# Nanobody substitutions against a Bacillales DUF5071 protein

The starting design is a 117-residue nanobody (VHH) that sits on a largely helical face of a DUF5071 domain-containing protein from Bacillales. All structures and binding outcomes here are computed, and none was measured.

Target (possibly one domain of the protein): MIKKMDRAQVLPLLPSLLEWIQDMNWPVARGVLELLLTFPEEIVPHVQNVLTLSDDDSWKYFILNHLVNYLPLESRMQFKEYLTRVAEAPTESELYEELNEIAKEILDTI

Starting nanobody: QVQLVESGGGLVQAGGSLRLSCAASGITFDYYGMAWYRQDPGKQRALVARIRQDGRTYYDDSVKGRFTISRDNAKNTVHLQMNSLKPEDTAVYYCNARDIWTRVRYWGQGTQVTVSS

This is the structural model for those sequences.
Amino acid sequence: MIKKMDRAQVLPLLPSLLEWIQDMNWPVARGVLELLLTFPEEIVPHVQNVLTLSDDDSWKYFILNHLVNYLPLESRMQFKEYLTRVAEAPTESELYEELNEIAKEILDTI
Amino acid sequence: QVQLVESGGGLVQAGGSLRLSCAASGITFDYYGMAWYRQDPGKQRALVARIRQDGRTYYDDSVKGRFTISRDNAKNTVHLQMNSLKPEDTAVYYCNARDIWTRVRYWGQGTQVTVSS
């Protein structure tokens, strides 16, 4: 159970919280996602690291669909280059995980 | 047991309209994103339109302004209103449901839409 924490206490935990949702089932992950959405600027570089460094395309879909999709415009725009590449030139794994589809959906909102 | 049953396909003249329907059973509609895909002759299945559980919609560029997706959560149905149809819209149209958390997905059997010139 995550109690309401001070922002300064949560800020250093952002990369860990993002990584924890990779293995959570959906009821628990919802609360963590709601918390992450209250850090719309600060979460961006951590999401960029996952998108660039991870080979877990299922996790990337989850992050795009449930987190990036709900970030403010200024934050969503910082993913435009990545989203454009996935939409236009997906790998086989990205096609299987439907990353090209979610990328197009997010781009439509930018 | 989850079932998606499409209806409303058929033969129509270019410029005409069709309304596709998809009746879903065995799912709690509020937890699913719903979509229509189509499979053009000789191509892979492609997303046409999606409506999220929160009501936000997405349309492929080829159908924007002509097609409208809608959902009725009380009746567990999703619809695709297809206006100003073109021969290029000829395809088998598939209803799709996807759990927003587990990503489990279900497909209907498809309904043929044929647009003649």

Numbering runs sequentially along each chain, with no antibody scheme. The binder's CDR2 lies along the target's N65, N69, Y70, E101, E105 and D108, with framework residues alongside. CDR3 places W101 against target W26 and F62, while its arginines pair with target E97 and E98. Every substitution is in the binder, and each mutant is built on and compared with the running best.

## Y58S

In CDR2, Y58 packs against target K104, E105 and D108. With serine there, predicted affinity is far lower, and the starting design remains the running best. The mutant cannot be placed confidently on the target. Serine keeps a hydroxyl but lacks the ring, which suggests that the broad packing surface matters.

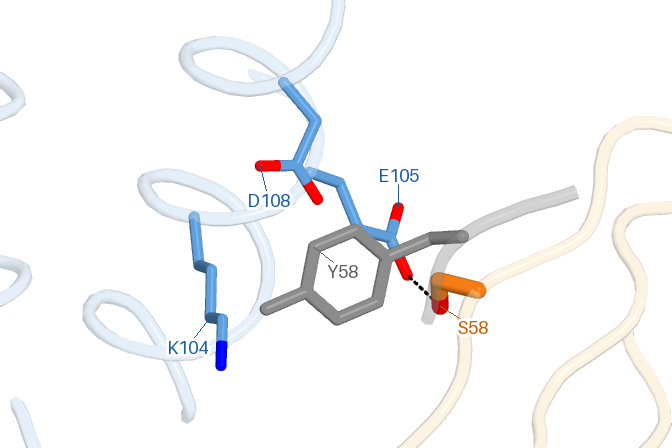
Y58S beside target K104, E105 and D108, with the old side chain gray, the new one orange and target residues blue. In every panel, a dashed line is a polar contact in that particular model; the text counts only contacts that most of the models share.

## R105K

The binder's CDR3 residue R105 forms a salt bridge with target E98. The lysine mutant is expected to be a stronger binder and becomes the running best. K105 keeps the bridge, and binder R98 gains a hydrogen bond to target Y61. The slimmer cation may let its neighbours settle differently, though the contacts give no clear cause.

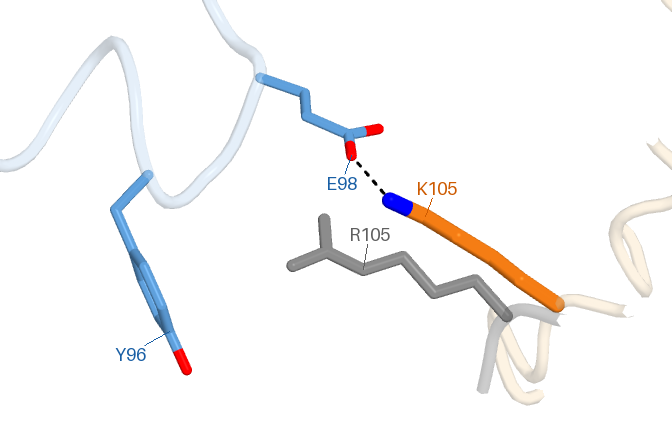
R105K with target Y96 and E98.

## R52N

R52 in CDR2 hydrogen-bonds to target N65 and Y70 and pairs with E105. By the model, the asparagine mutant is less likely to bind, so it is dropped. N52 only grazes target Y70, and binder R56 loses a hydrogen bond to target N69. Asparagine is probably too short to span these polar partners.

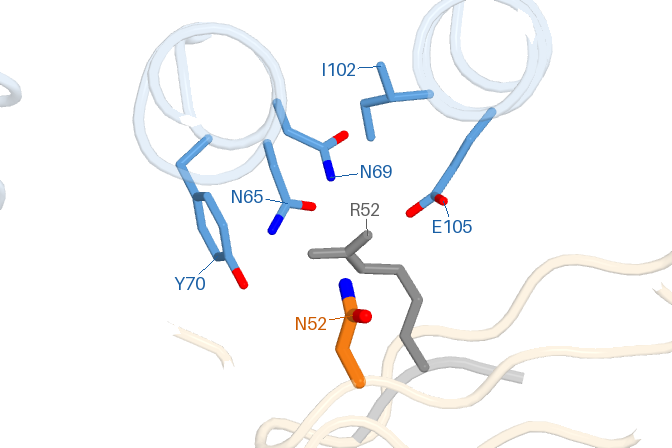
R52N among target N65, N69, Y70 and E105.

## R52M/T57S/I100L

Besides replacing R52 and its polar links, this mutant changes T57 in CDR2, which brushes target D108, and I100 in CDR3, whose backbone hydrogen-bonds to target H66. Predicted affinity is much lower, and none of the three is kept. No reliable pose emerges. Methionine cannot replace arginine's hydrogen bonds, a plausible cost, but its effect is not isolated.

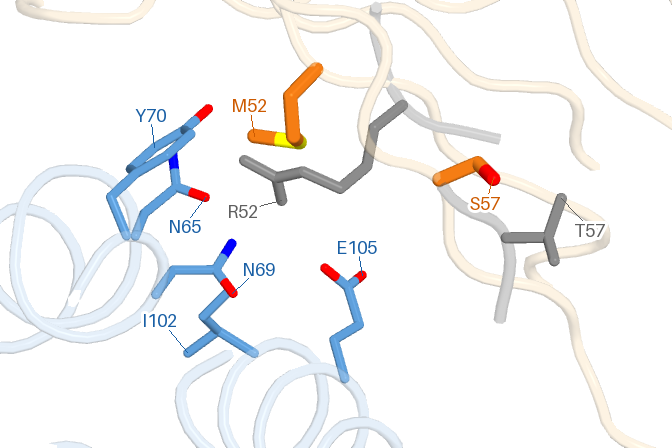
R52M and T57S with target N65, N69, Y70 and E105.

## R50E/Y58N/R103V

R50 in CDR2 bridges target E101 and E105, and Y58 lies against target K104, E105 and D108. R103 in CDR3 pairs with target E97 and packs on Y61 and F62. This mutant is expected to be a far weaker binder and is discarded. Its placement is uncertain. An acid facing glutamates, a missing ring and a lost cation could each contribute.

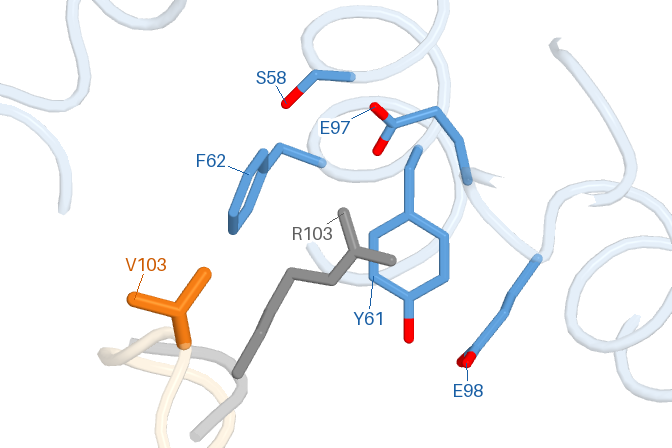
R103V laid onto the earlier design's pose, near target S58, Y61, F62, E97 and E98.

## R50K

Here R50, the partner of target E101 and E105, changes alone. Predicted affinity is higher, and R50K joins R105K in the running best. Lysine bridges only E105, while binder R52 gains a hydrogen bond to the target's N65 backbone and binder W101 packs on target F62. A better fit elsewhere may outweigh the lost bridge.

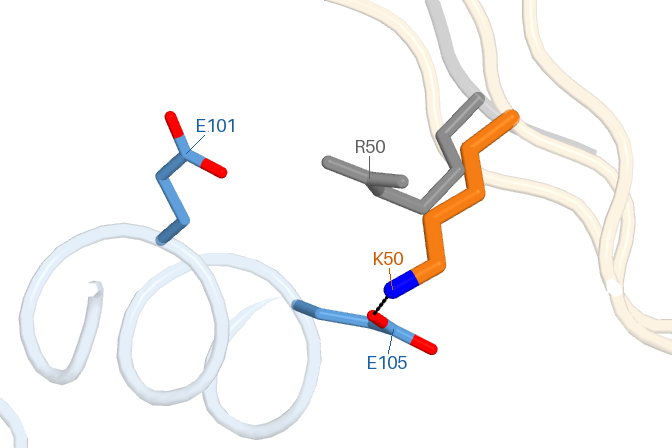
R50K facing target E101 and E105.

## Y31L/D54S/Y58W

Y31 in CDR1 hydrogen-bonds to target R30, D54 in CDR2 does so to target Y70, and Y58 covers target K104, E105 and D108. The triple mutant is much less likely to bind, by the model, and is set aside. It has no dependable pose. Tryptophan may be too bulky, but the two hydrogen-bonding side chains change as well, leaving the cause open.

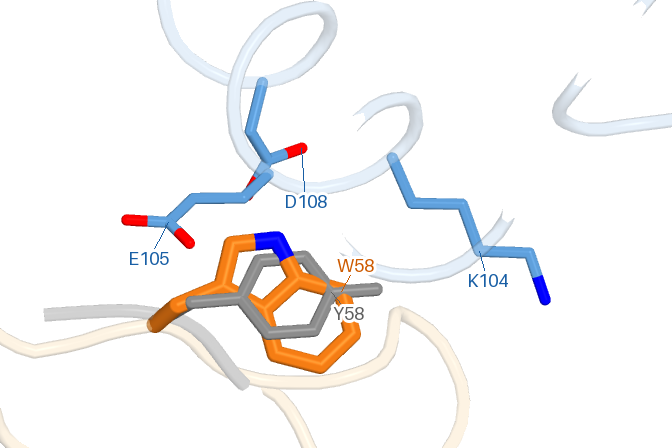
Y58W beside target K104, E105 and D108.

## R52Y/R56K/I100V

R52 links target N65, Y70 and E105, its CDR2 neighbour R56 hydrogen-bonds to target N69, and I100's backbone bonds to target H66. The mutant is expected to be a stronger binder, and all three substitutions carry forward.

Y52 hydrogen-bonds to target N65, N69 and E105, and K56 packs on target Y70. V100 keeps the backbone bond and adds packing on target W26. Tyrosine seems to offer reach and a polar tip without needing a charge, although the gain belongs to the set.

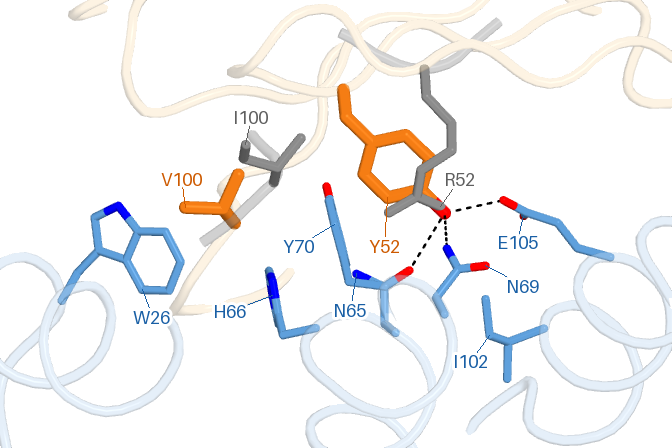
R52Y and I100V with target W26, N65, H66, N69 and E105.

## Y58K

Y58 now packs on target E105 and D108 and hydrogen-bonds to D108. Lysine leaves predicted affinity far lower, so tyrosine stays. The pose shifts, K58 finds no lasting contact, and binder K50 loses its bridge to target E105. Even beside two acids, a positive charge apparently cannot replace the ring.

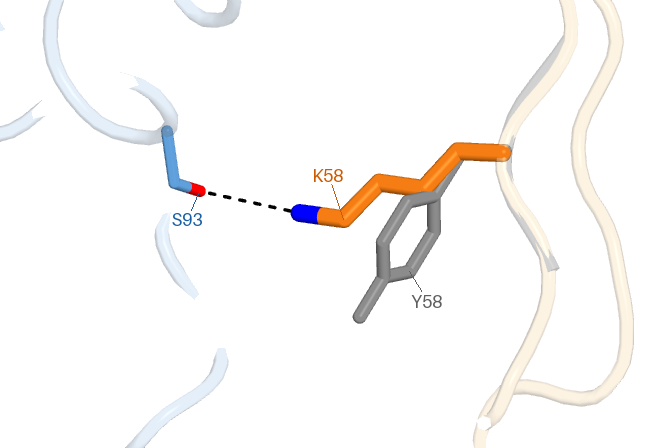
Y58K with target S93, the old binder laid onto the new pose.

## Y52I

Y52 hydrogen-bonds to target N65, N69 and E105. By the model, the isoleucine mutant is far less likely to bind, and it is not kept. I52 merely packs on target Y70, and binder V100 loses its backbone bond to target H66. Together with R52N, this suggests that the position needs both length and hydrogen bonding.

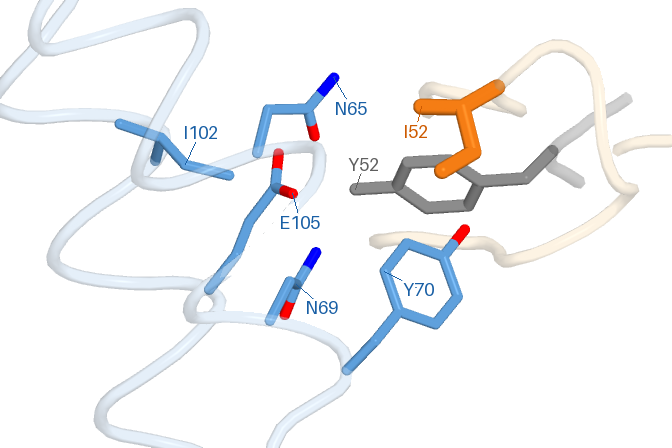
Y52I among target N65, N69, Y70 and E105.

## K50Q

K50 packs against target E105 and forms a salt bridge with it. Glutamine is expected to make a weaker binder, leaving the running best unchanged. Q50 still hydrogen-bonds to E105, so the loss probably reflects the missing positive charge.

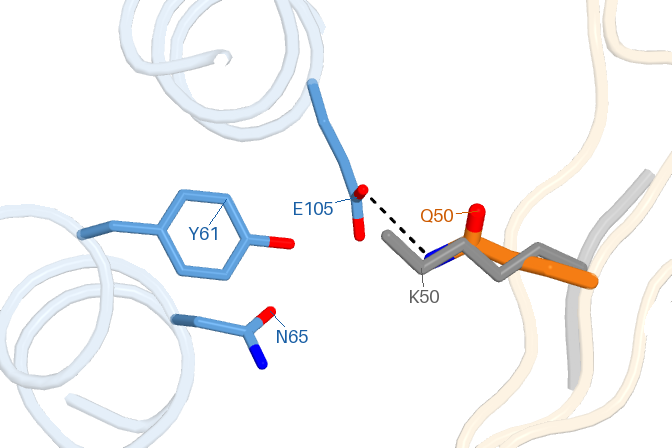
K50Q near target Y61, N65 and E105.

## Y31N/K56R/K105R

Y31 packs on target W26, K56 rests on target Y70, and K105 pairs with target E98. Predicted affinity is lower for this combination, which is dropped. N31 has no consistent contact, R56 hydrogen-bonds to target N69, and R105 keeps the bridge. The result agrees with the earlier preference for lysine at binder position 105, but any of the three could be responsible.

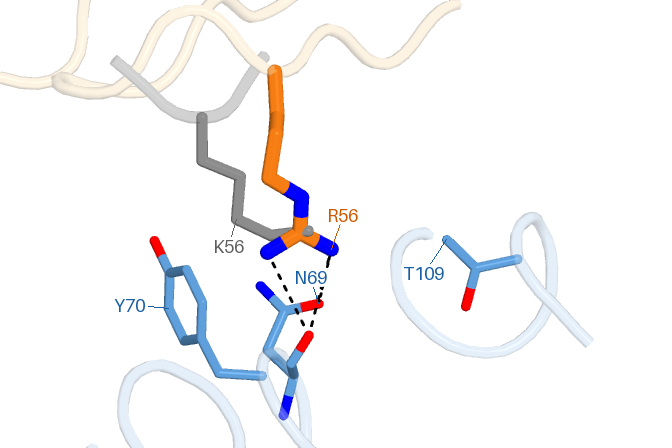
K56R with target N69, Y70 and T109.

## K50R/R98K/T102L

K50 pairs with target E105. In CDR3, R98 pairs with target E98, and T102 has no lasting target contact. This mutant is more likely to bind, by the model, and takes over as the running best.

R50 again bridges target E101 and E105, and framework Y37 regains its hydrogen bond to E101. K98 keeps its bridge and both packs on and hydrogen-bonds to target Y61, while L102 makes no steady contact either. Since R50K helped earlier, arginine may suit these new surroundings, or the other two substitutions may supply the gain.

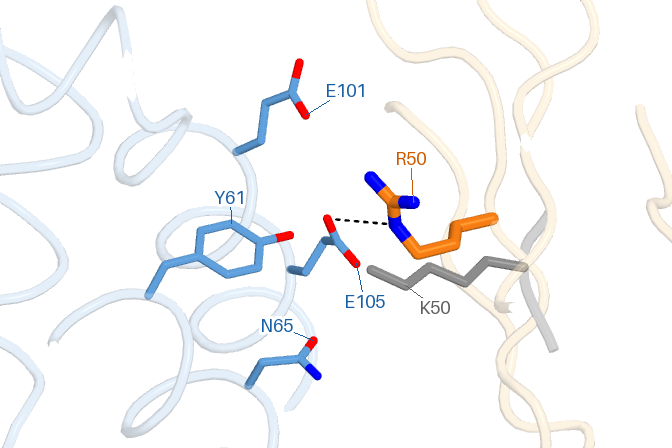
K50R with target Y61, N65, E101 and E105.

## R50V/Y58R/K105L

The binder's R50 bridges target E101 and E105, its Y58 packs on target E105 and D108, and its K105 pairs with target E98. The mutant is expected to be a much weaker binder and is discarded. No convincing pose is found. Losing two acid-pairing cations and the ring is a likely explanation, though their shares cannot be separated.

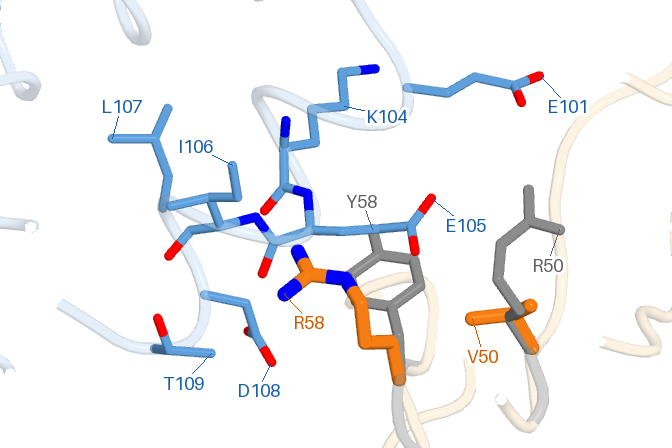
Y58R and R50V laid onto the earlier design's pose, near target E101, K104, E105 and D108.

## Y58F

This substitution removes only the hydroxyl from Y58, which lies against target E105 and D108. Predicted affinity is about the same, and the running best keeps tyrosine. F58 packs on the same two residues. Set beside the serine and lysine mutants, this points to the ring as the useful part.

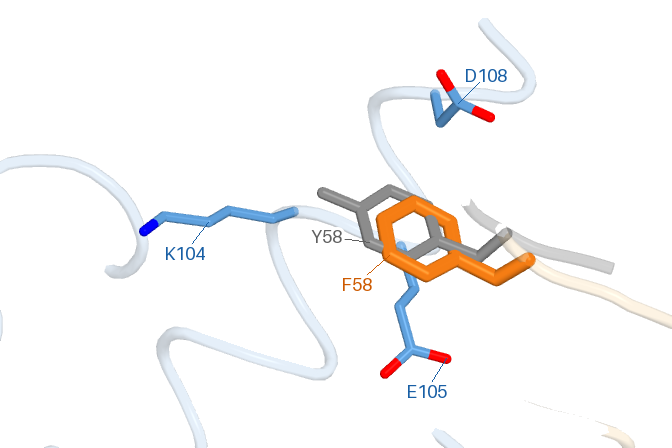
Y58F beside target K104, E105 and D108.

## K105S

The binder's K105 holds a salt bridge to target E98. With serine, the design is less likely to bind, by the model, so lysine stays. S105 makes no stable contact, probably because it is too short and lacks the charge to engage the glutamate.

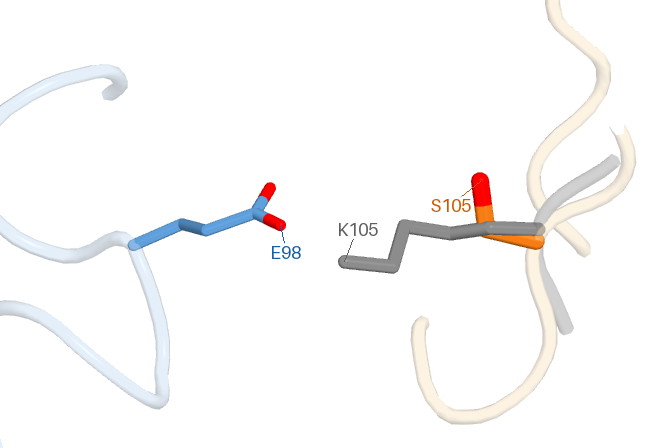
K105S with target E98.

## The final design

The best design overall is the K50R/R98K/T102L mutant, which differs from the start by R52Y/R56K/R98K/I100V/T102L/R105K. It is expected to be a far stronger binder than the start, and its interface is modelled with confidence.

Final nanobody: QVQLVESGGGLVQAGGSLRLSCAASGITFDYYGMAWYRQDPGKQRALVARIYQDGKTYYDDSVKGRFTISRDNAKNTVHLQMNSLKPEDTAVYYCNAKDVWLRVKYWGQGTQVTVSS

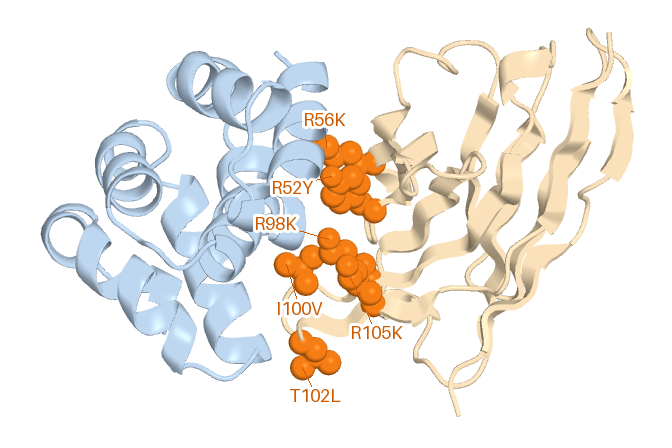
The final complex, with the target pale blue, the binder pale orange and side chains that differ from the start as orange spheres.

## What this target wants

The predictions favor cations facing the target's glutamates: arginine or lysine at binder position 50 for E105, and lysine at binder position 105 for E98. Binder position 58 does best with a tyrosine or phenylalanine ring against target E105 and D108. Binder position 52 suits a long hydrogen-bonding side chain, with tyrosine reaching target N69 and E105 in the final design.

In CDR3, K98 also pairs with target E98, while V100 and W101 cover a hydrophobic patch that includes target I21, W26, Y61 and F62. These roles rest on modelled contacts, since none of the three was changed alone.

The predictions disfavor neutral replacements for the cations at binder positions 50 and 105, short or nonpolar side chains at 52, and loss of the ring at 58, even for a charge that looks complementary.